# Designing a minibinder for an Lrp/AsnC family regulator

The target is an Lrp/AsnC family transcriptional regulator from Phocaeicola paurosaccharolyticus, possibly just one domain of it. Its site comprises a strand, the helices beside it and a loop near the N-terminus.

Target sequence: MYTAIVDADRIDRGFTVYCNIGFKQINRSLTDEFREQANSWDEVTECYNVSGDFDFIMKVSVQGMKEYQEFILHKVGALEYVSRIQSIFVMETLKQSYGVRL

Starting binder, 74 residues: DSLREELKKELVKPGDEVIEEELGPWYDERTDRIYYVFRVRFRDKNGNLKYKTKILAYSKDGKFLFSIEFPIKQ

Here is the predicted structure of the unmutated complex.
């Protein structure tokens, strides 16, 4: 897979990607397996089981678009139970807060 | 032919104007997979330009493996 297939030139300023992940068929065993996989990937900083059209959302931090493509195609894409991946690139962080002020 | 029309129906609302569309297979020797990369540029009814890409991954034997979507605004 080459960078030209993905429109990397217009989005290569943000290296944070939120990935919506859909399974072919979700069950507890596969959810547990995916949890272990996501915890093993240094690229993944957050992972949630979510409601809606997707089963999970992951926050992925990598150095660039090439590293993201490698991660998604060869790590996430290697999981036989994954059927849909939606990549949402962060173009600009408008607010980020991690706590309650005391 | 029918894949192109199915992807276009999925990604573009009826009534929106398709400006450009491209569907091309790519064989990746590293993974031994065929990737169908569909790109579509269209204008919605408000005149806004939109750009979407969807990738479909298949085994060399034609089994669907997964899809990747990039809902990018212009």
């Amino acid at each position: 897979m080459y960078t030209a297939i993905v429109d990397a030139d217009r989005i290569d300023r943000g290296f944070t990607v939120y990935c919506n992940i859909g399974f072919k068929q979700i069950n507890r065993s596969l959810t547990d397996e995916f949890r272990e996989q996501a915890n093993s990937w240094d690229e993944v900083t957050e992972c949630y089981n979510v409601s809606g059209d997707f089963d999970f959302i992951m926050k992925v931090s990598v150095q660039g678009m090439k590293e993201y493509q490698e991660f998604i195609l060869h790590k996430v894409g290697a999981l036989e139970y994954v059927s849909r991946i939606q990549s949402i690139f962060v173009m600009e962080t408008l607010k980020q807060s991690y706590g309650v002020r005391l | 032919d029918s894949l192109r029309e199915e992807l276009k129906k999925e990604l573009v609302k009826p009534g929106d104007e398709v400006i450009e569309e491209e569907l091309g297979p790519w064989y990746d020797e590293r993974t031994d997979r065929i990737y169908y990369v569909f790109r579509v540029r269209f204008r919605d009814k408000n005149g806004n330009l939109k750009y979407k890409t969807k990738i479909l991954a298949y085994s060399k034997d034609g089994k669907f493996l997964f899809s990747i979507e990039f809902p990018i605004k212009q």

All structures and outcomes here come from computation, and none from experiment. Each step mutates the incumbent, the best binder so far. Mutations are always in the binder, and target residues are marked as such.

## Strand 4 and the neighbouring strands

The binder's strand 4 pairs backbone to backbone with target S83, I85 and S87. On it, I68 packs against target I72 and I85, while Y51 on strand 3 has no stable partner. True or false: Y51K with I68W weakens predicted binding? False, it becomes far stronger, and both mutations are kept. K51 forms a salt bridge with target D7, though near the like-charged target R10. W68 spreads across target I5, V6, Y68, Q69, I72, L73 and I85 and hydrogen-bonds to target S87. The big ring probably fills this largely hydrophobic surface better, but either mutation could contribute.

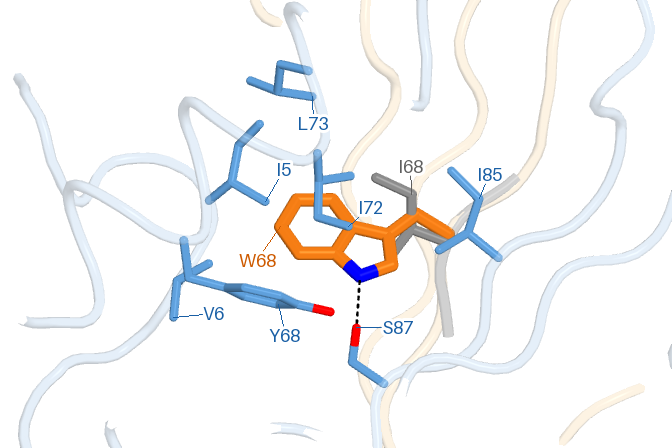
I68W, with the old side chain gray, the new one orange, and target residues including I72, I85 and S87 blue. Each close-up shows one of several predicted models, with close polar atoms joined by dashes; the text goes by what most predictions agree on, which may be fewer bonds.

W26, on strand 1, rests on target I5 and L73. Does predicted binding survive W26E intact? Yes, essentially, though with no gain the incumbent stays. E26 finds no lasting partner, while W68 adds target M65. The ring at 26 seems dispensable here.

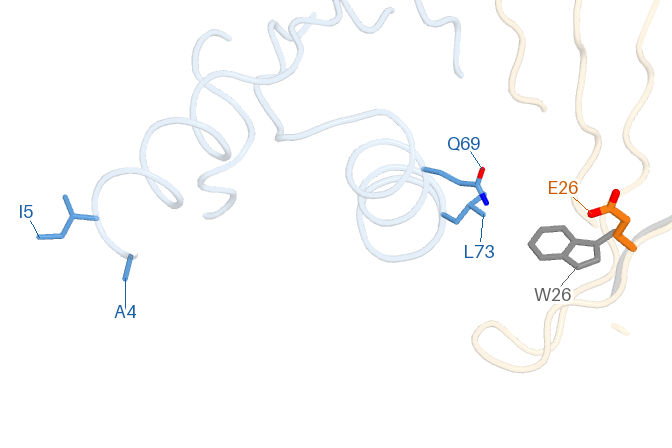
W26E near target I5 and L73.

Loop residue F64 grazes target K24 and S83, and W68 covers its hydrophobic patch. E69, besides pairing backbones, salt-bridges target R84 and hydrogen-bonds to target Q86. Do F64E, W68E and E69V together hold the target more firmly in the model? No, far less firmly, and no reliable pose emerges. A charge in the hydrophobic patch is a plausible cause, but not an isolated one.

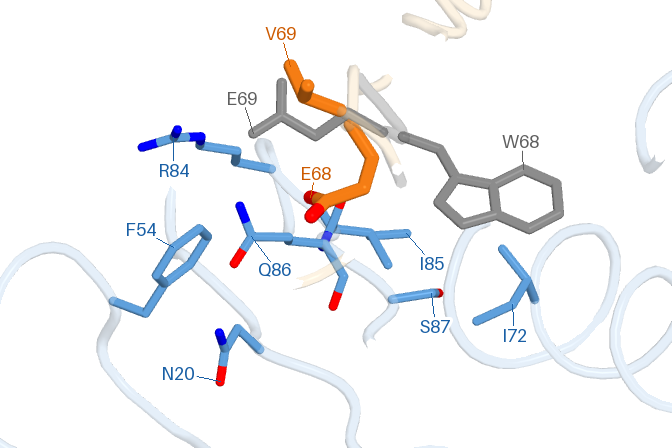
W68E and E69V laid onto the earlier pose, near target I72, R84 and I85.

R33, on strand 2, hydrogen-bonds to the backbone of target G77. Does R33L help or hurt predicted binding? It hurts badly, leaving the binder's placement uncertain. Leucine's side chain cannot donate a hydrogen bond, which may be why.

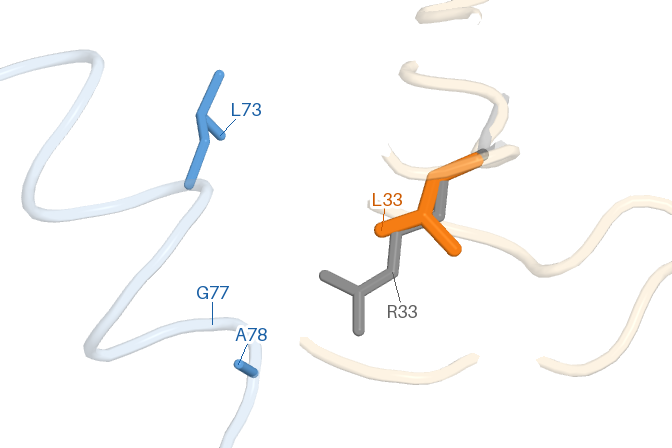
R33L laid onto the earlier pose, near target G77.

W68 reaches from the target's N-terminal loop across to its helix and strand. What happens to binding in the W68V variant? It is predicted to fall steeply. V68 touches only target I72 and I85, and binder W26 and I55 lose target I5. New contacts elsewhere do not compensate, suggesting that position 68 needs size as well as hydrophobicity.

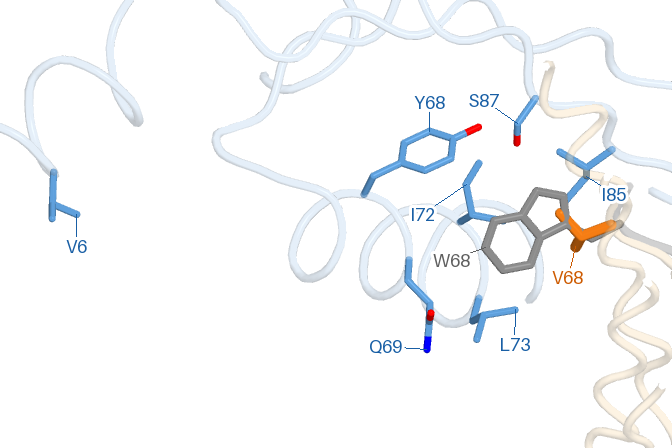
W68V among target Y68, I72, L73 and I85.

## Along the paired strand

F66 lies against target G77, S83 and I85. True or false: F66I weakens predicted binding? True, severely, and the model settles on no pose. A flat ring may fit against glycine in a way that branched isoleucine cannot.

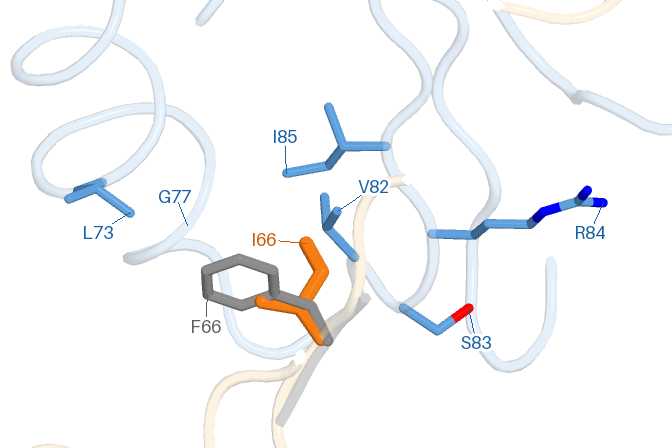
F66I laid onto the earlier pose, near target G77, S83 and I85.

Alongside W68 in its patch and E69 at target R84 and Q86, F70 packs against target V6, S87 and F89. Does predicted binding survive W68F, E69D and F70T intact? No, it weakens greatly, with no trustworthy pose. Each side chain shrinks, so lost reach is a reasonable guess, though the blame cannot be divided.

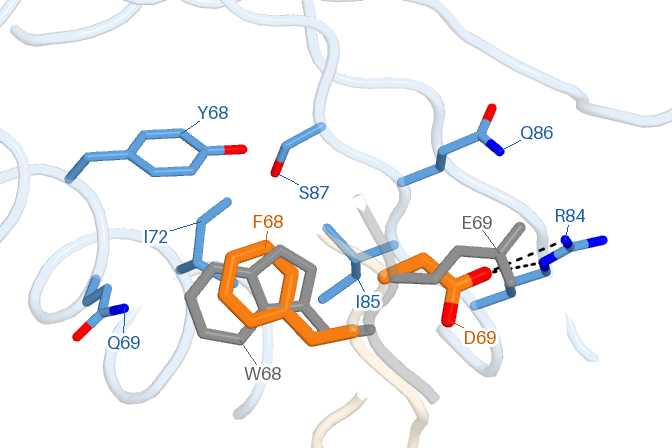
W68F and E69D near target I72, R84 and I85.

Now take F70 alone, with its ring against target V6, S87 and F89. Is the target expected to be held more firmly with F70I? No, about as firmly. I70 keeps target V6 and F89, so an aliphatic side chain apparently suffices.

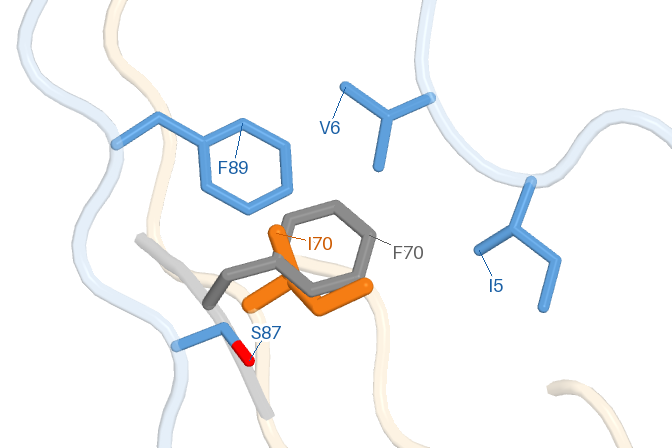
F70I near target V6 and F89.

Does F70M, replacing the same ring with a flexible chain, help or hurt predicted binding? Neither, and the incumbent keeps F70. M70 retains only target F89, while W68 trades target I5 for M65. Position 70 seems tolerant of different hydrophobic shapes.

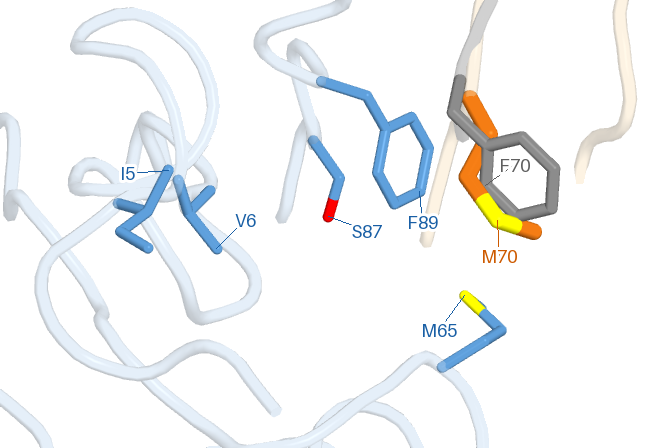
F70M near target V6, S87 and F89.

Loop residue K13 has no regular target partner, R39 on strand 2 hydrogen-bonds to the backbone of target A4 and I5, and W68 fills its patch. What happens to binding with K13S, R39A and W68V? The prediction drops sharply. S13 and A39 make no lasting contact, and V68 again reaches only target I72 and I85. W68V alone already costs heavily, so this says little about the other mutations.

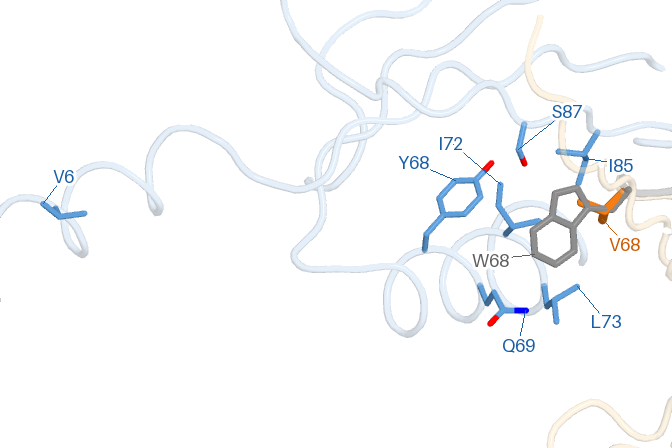
W68V near target I72, I85 and S87.

## The helix-facing loop and the polar contacts

R30, in a binder loop, salt-bridges target E70 and leans on target H74. True or false: R30E weakens predicted binding? False, it strengthens, and this variant becomes the incumbent. E30 gives up the salt bridge but hydrogen-bonds to target H74 while still packing against it. The histidine may be a more useful partner than the glutamate.

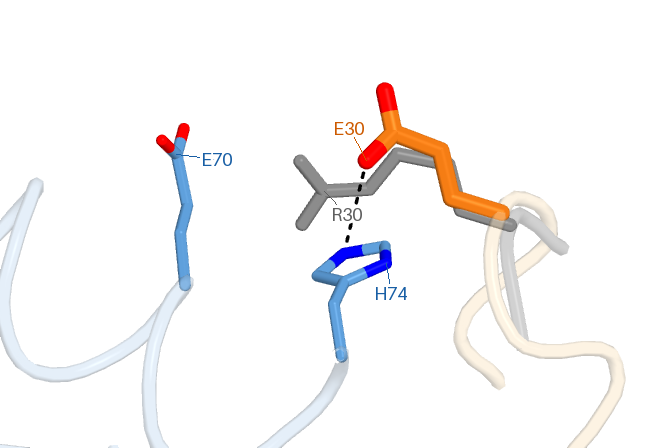
R30E beside target E70 and H74.

W26 now touches target T3, I5 and L73, loop residue K60 has no stable partner, and E69 engages target R84 and Q86. Does predicted binding survive W26E, K60A and E69L intact? No, it weakens. E26 and A60 hold nothing, L69 keeps only the backbone pairing, and E30 loses its hydrogen bond. The missing polar contacts may matter, but no single cause is established.

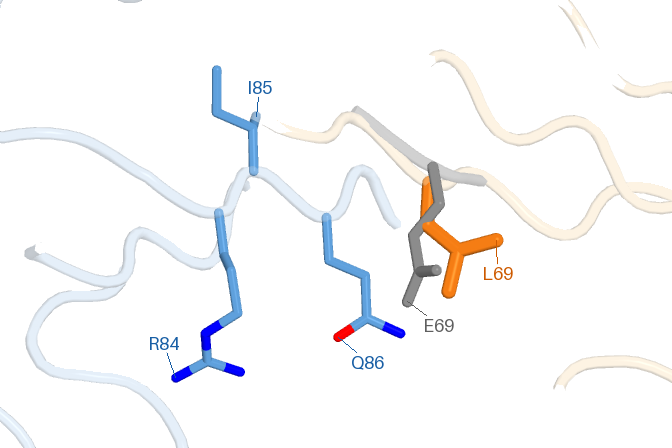
E69L near target R84, I85 and Q86.

Would E69L alone, removing the carboxylate that meets target R84 and Q86, leave the target more firmly bound in the model? No, much less firmly, with no convincing pose. Leucine probably suits these polar neighbours poorly. The contacts do not explain why it fares worse alone than in the previous combination.

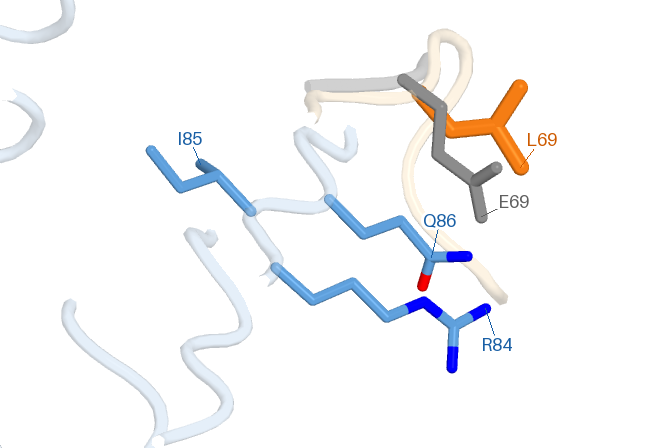
E69L laid onto the earlier pose, near target R84 and Q86.

R33 still bonds to the backbone of target G77. Does R33W help or hurt predicted binding? It hurts greatly, and the pose becomes uncertain. Like leucine, tryptophan lacks arginine's charged, flexible reach, which this spot seems to need.

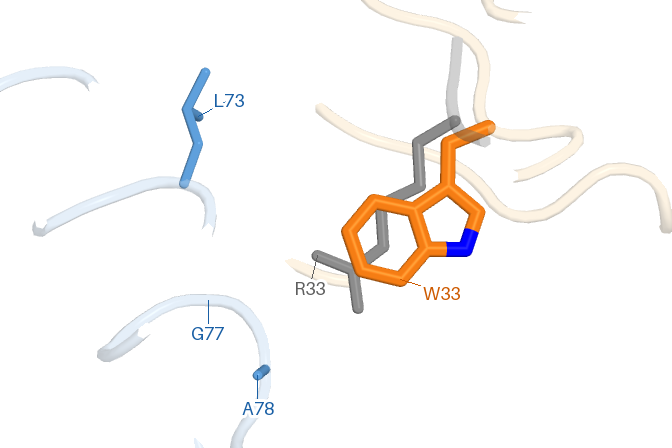
R33W laid onto the earlier pose, near target G77 and A78.

## Around the interface's core

K73, at the end of strand 4, only brushes target R10. What happens to binding with K73P? It likely stays put, and the mutation is not kept. P73 packs against target I11 and M91, a reminder that added contacts need not improve a prediction.

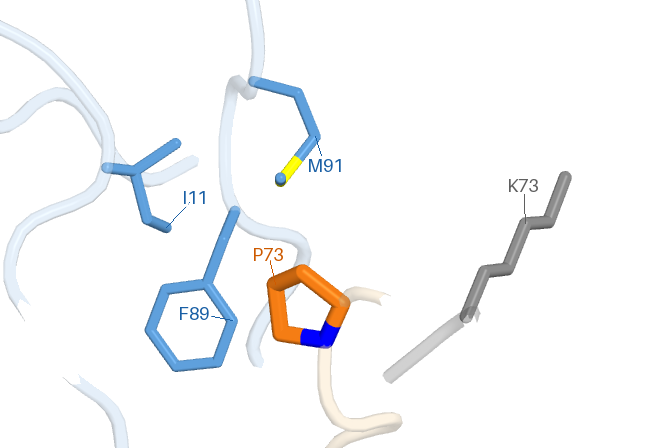
K73P near target I11 and M91.

K51 now salt-bridges target D7 and D9, and W68 spans the patch around target I72. True or false: K51Y with W68V weakens predicted binding? True, by a wide margin. Y51 merely skims target I5, and V68 retreats to target I72 and I85. Since valine is costly by itself, lysine's worth remains unclear.

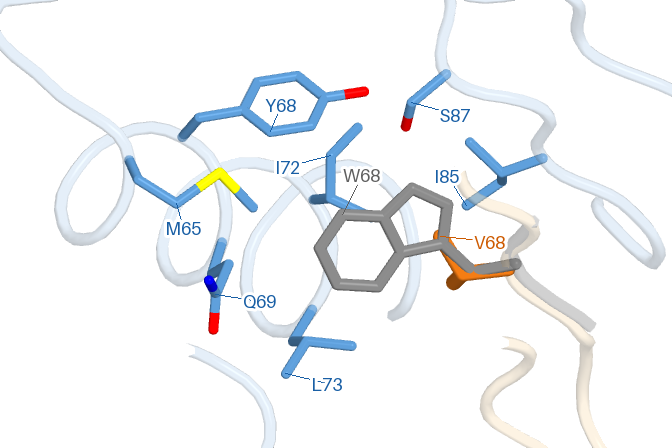
W68V near target M65, I72 and I85.

W26 rests on target T3, I5 and L73, and loop residue T31 on target L73 and H74. Does predicted binding survive W26E with T31H intact? No, it weakens greatly. The pose shifts, neither new residue holds a contact, and E30 leaves target H74. W26E was harmless in an earlier incumbent, so suspicion falls on the bulkier histidine, though it is never tried alone.

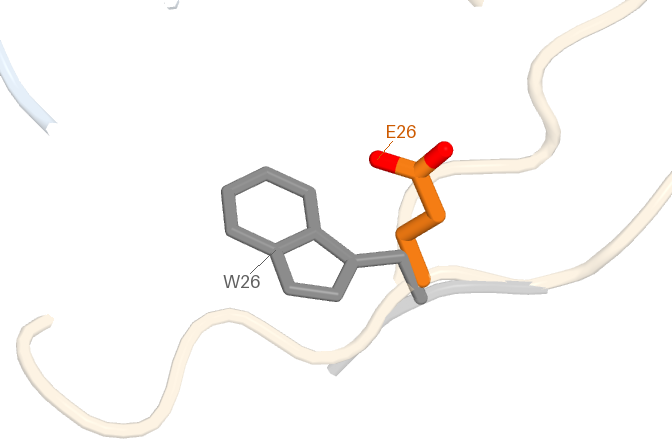
W26E, with the old binder laid onto the new pose and no target residue close enough to draw.

S2, in helix 1, has no stable target contact, F70 packs against target V6, S87 and F89, and P71 lightly touches target S87. Do S2T, F70W and P71I together hold the target more firmly in the model? Yes, and they are kept. W70 preserves the packing and adds a hydrogen bond to target D9, while T2 and I71 have no steady partners. Binder K51 gains the backbone of target A8 and binder I72 reaches target I11, although E69 loses its salt bridge and side-chain hydrogen bond. Tryptophan's ring NH offers a plausible explanation, but no variant isolates it.

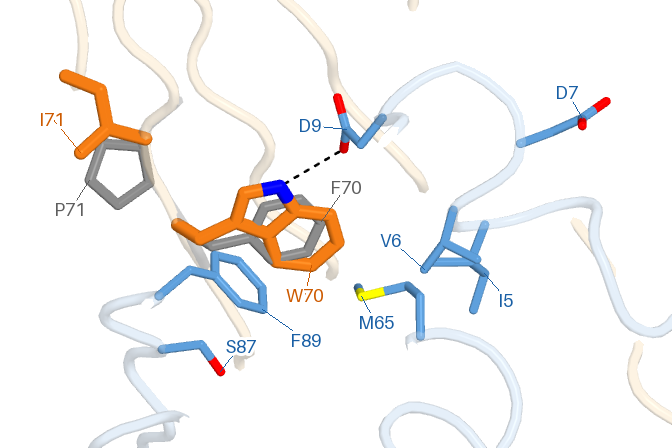
F70W and P71I near target V6, D9, S87 and F89.

## What this target wants

The best design carries S2T, R30E, Y51K, I68W, F70W and P71I. Its modelled interface is confident, and it is predicted to bind far better than the start.

Final sequence: DTLREELKKELVKPGDEVIEEELGPWYDEETDRIYYVFRVRFRDKNGNLKKKTKILAYSKDGKFLFSWEWIIKQ

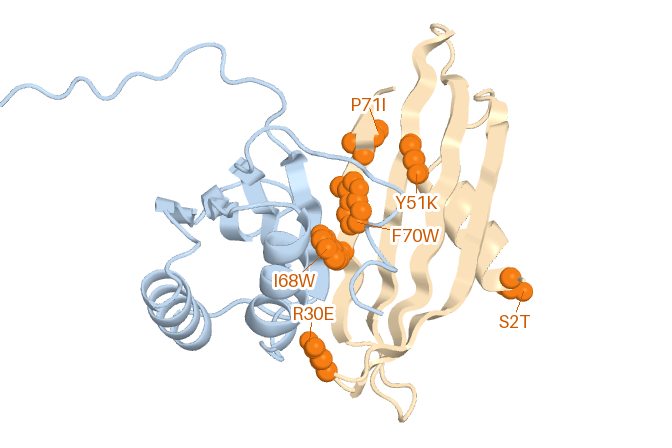
The final complex, with the target pale blue, the binder pale orange and the changed side chains as orange spheres.

The predictions favor a binder strand paired with target S83 to S87, carrying phenylalanine at 66 against target G77 and tryptophan at 68 over the patch around target I72, L73 and I85. Position 70 accepts several hydrophobic side chains, and the best design's tryptophan also reaches target D9. Glutamate is preferred to leucine at 69, even though its salt bridge does not persist.

Around that strand, they favor arginine at 33 for the backbone of target G77 and glutamate at 30 for target H74. Lysine at 51, facing the target's acidic loop, and threonine at 31 are worth keeping on less direct evidence. They disfavor shrinking 68, isoleucine at 66, and the hydrophobic replacements tried at 33 and 69.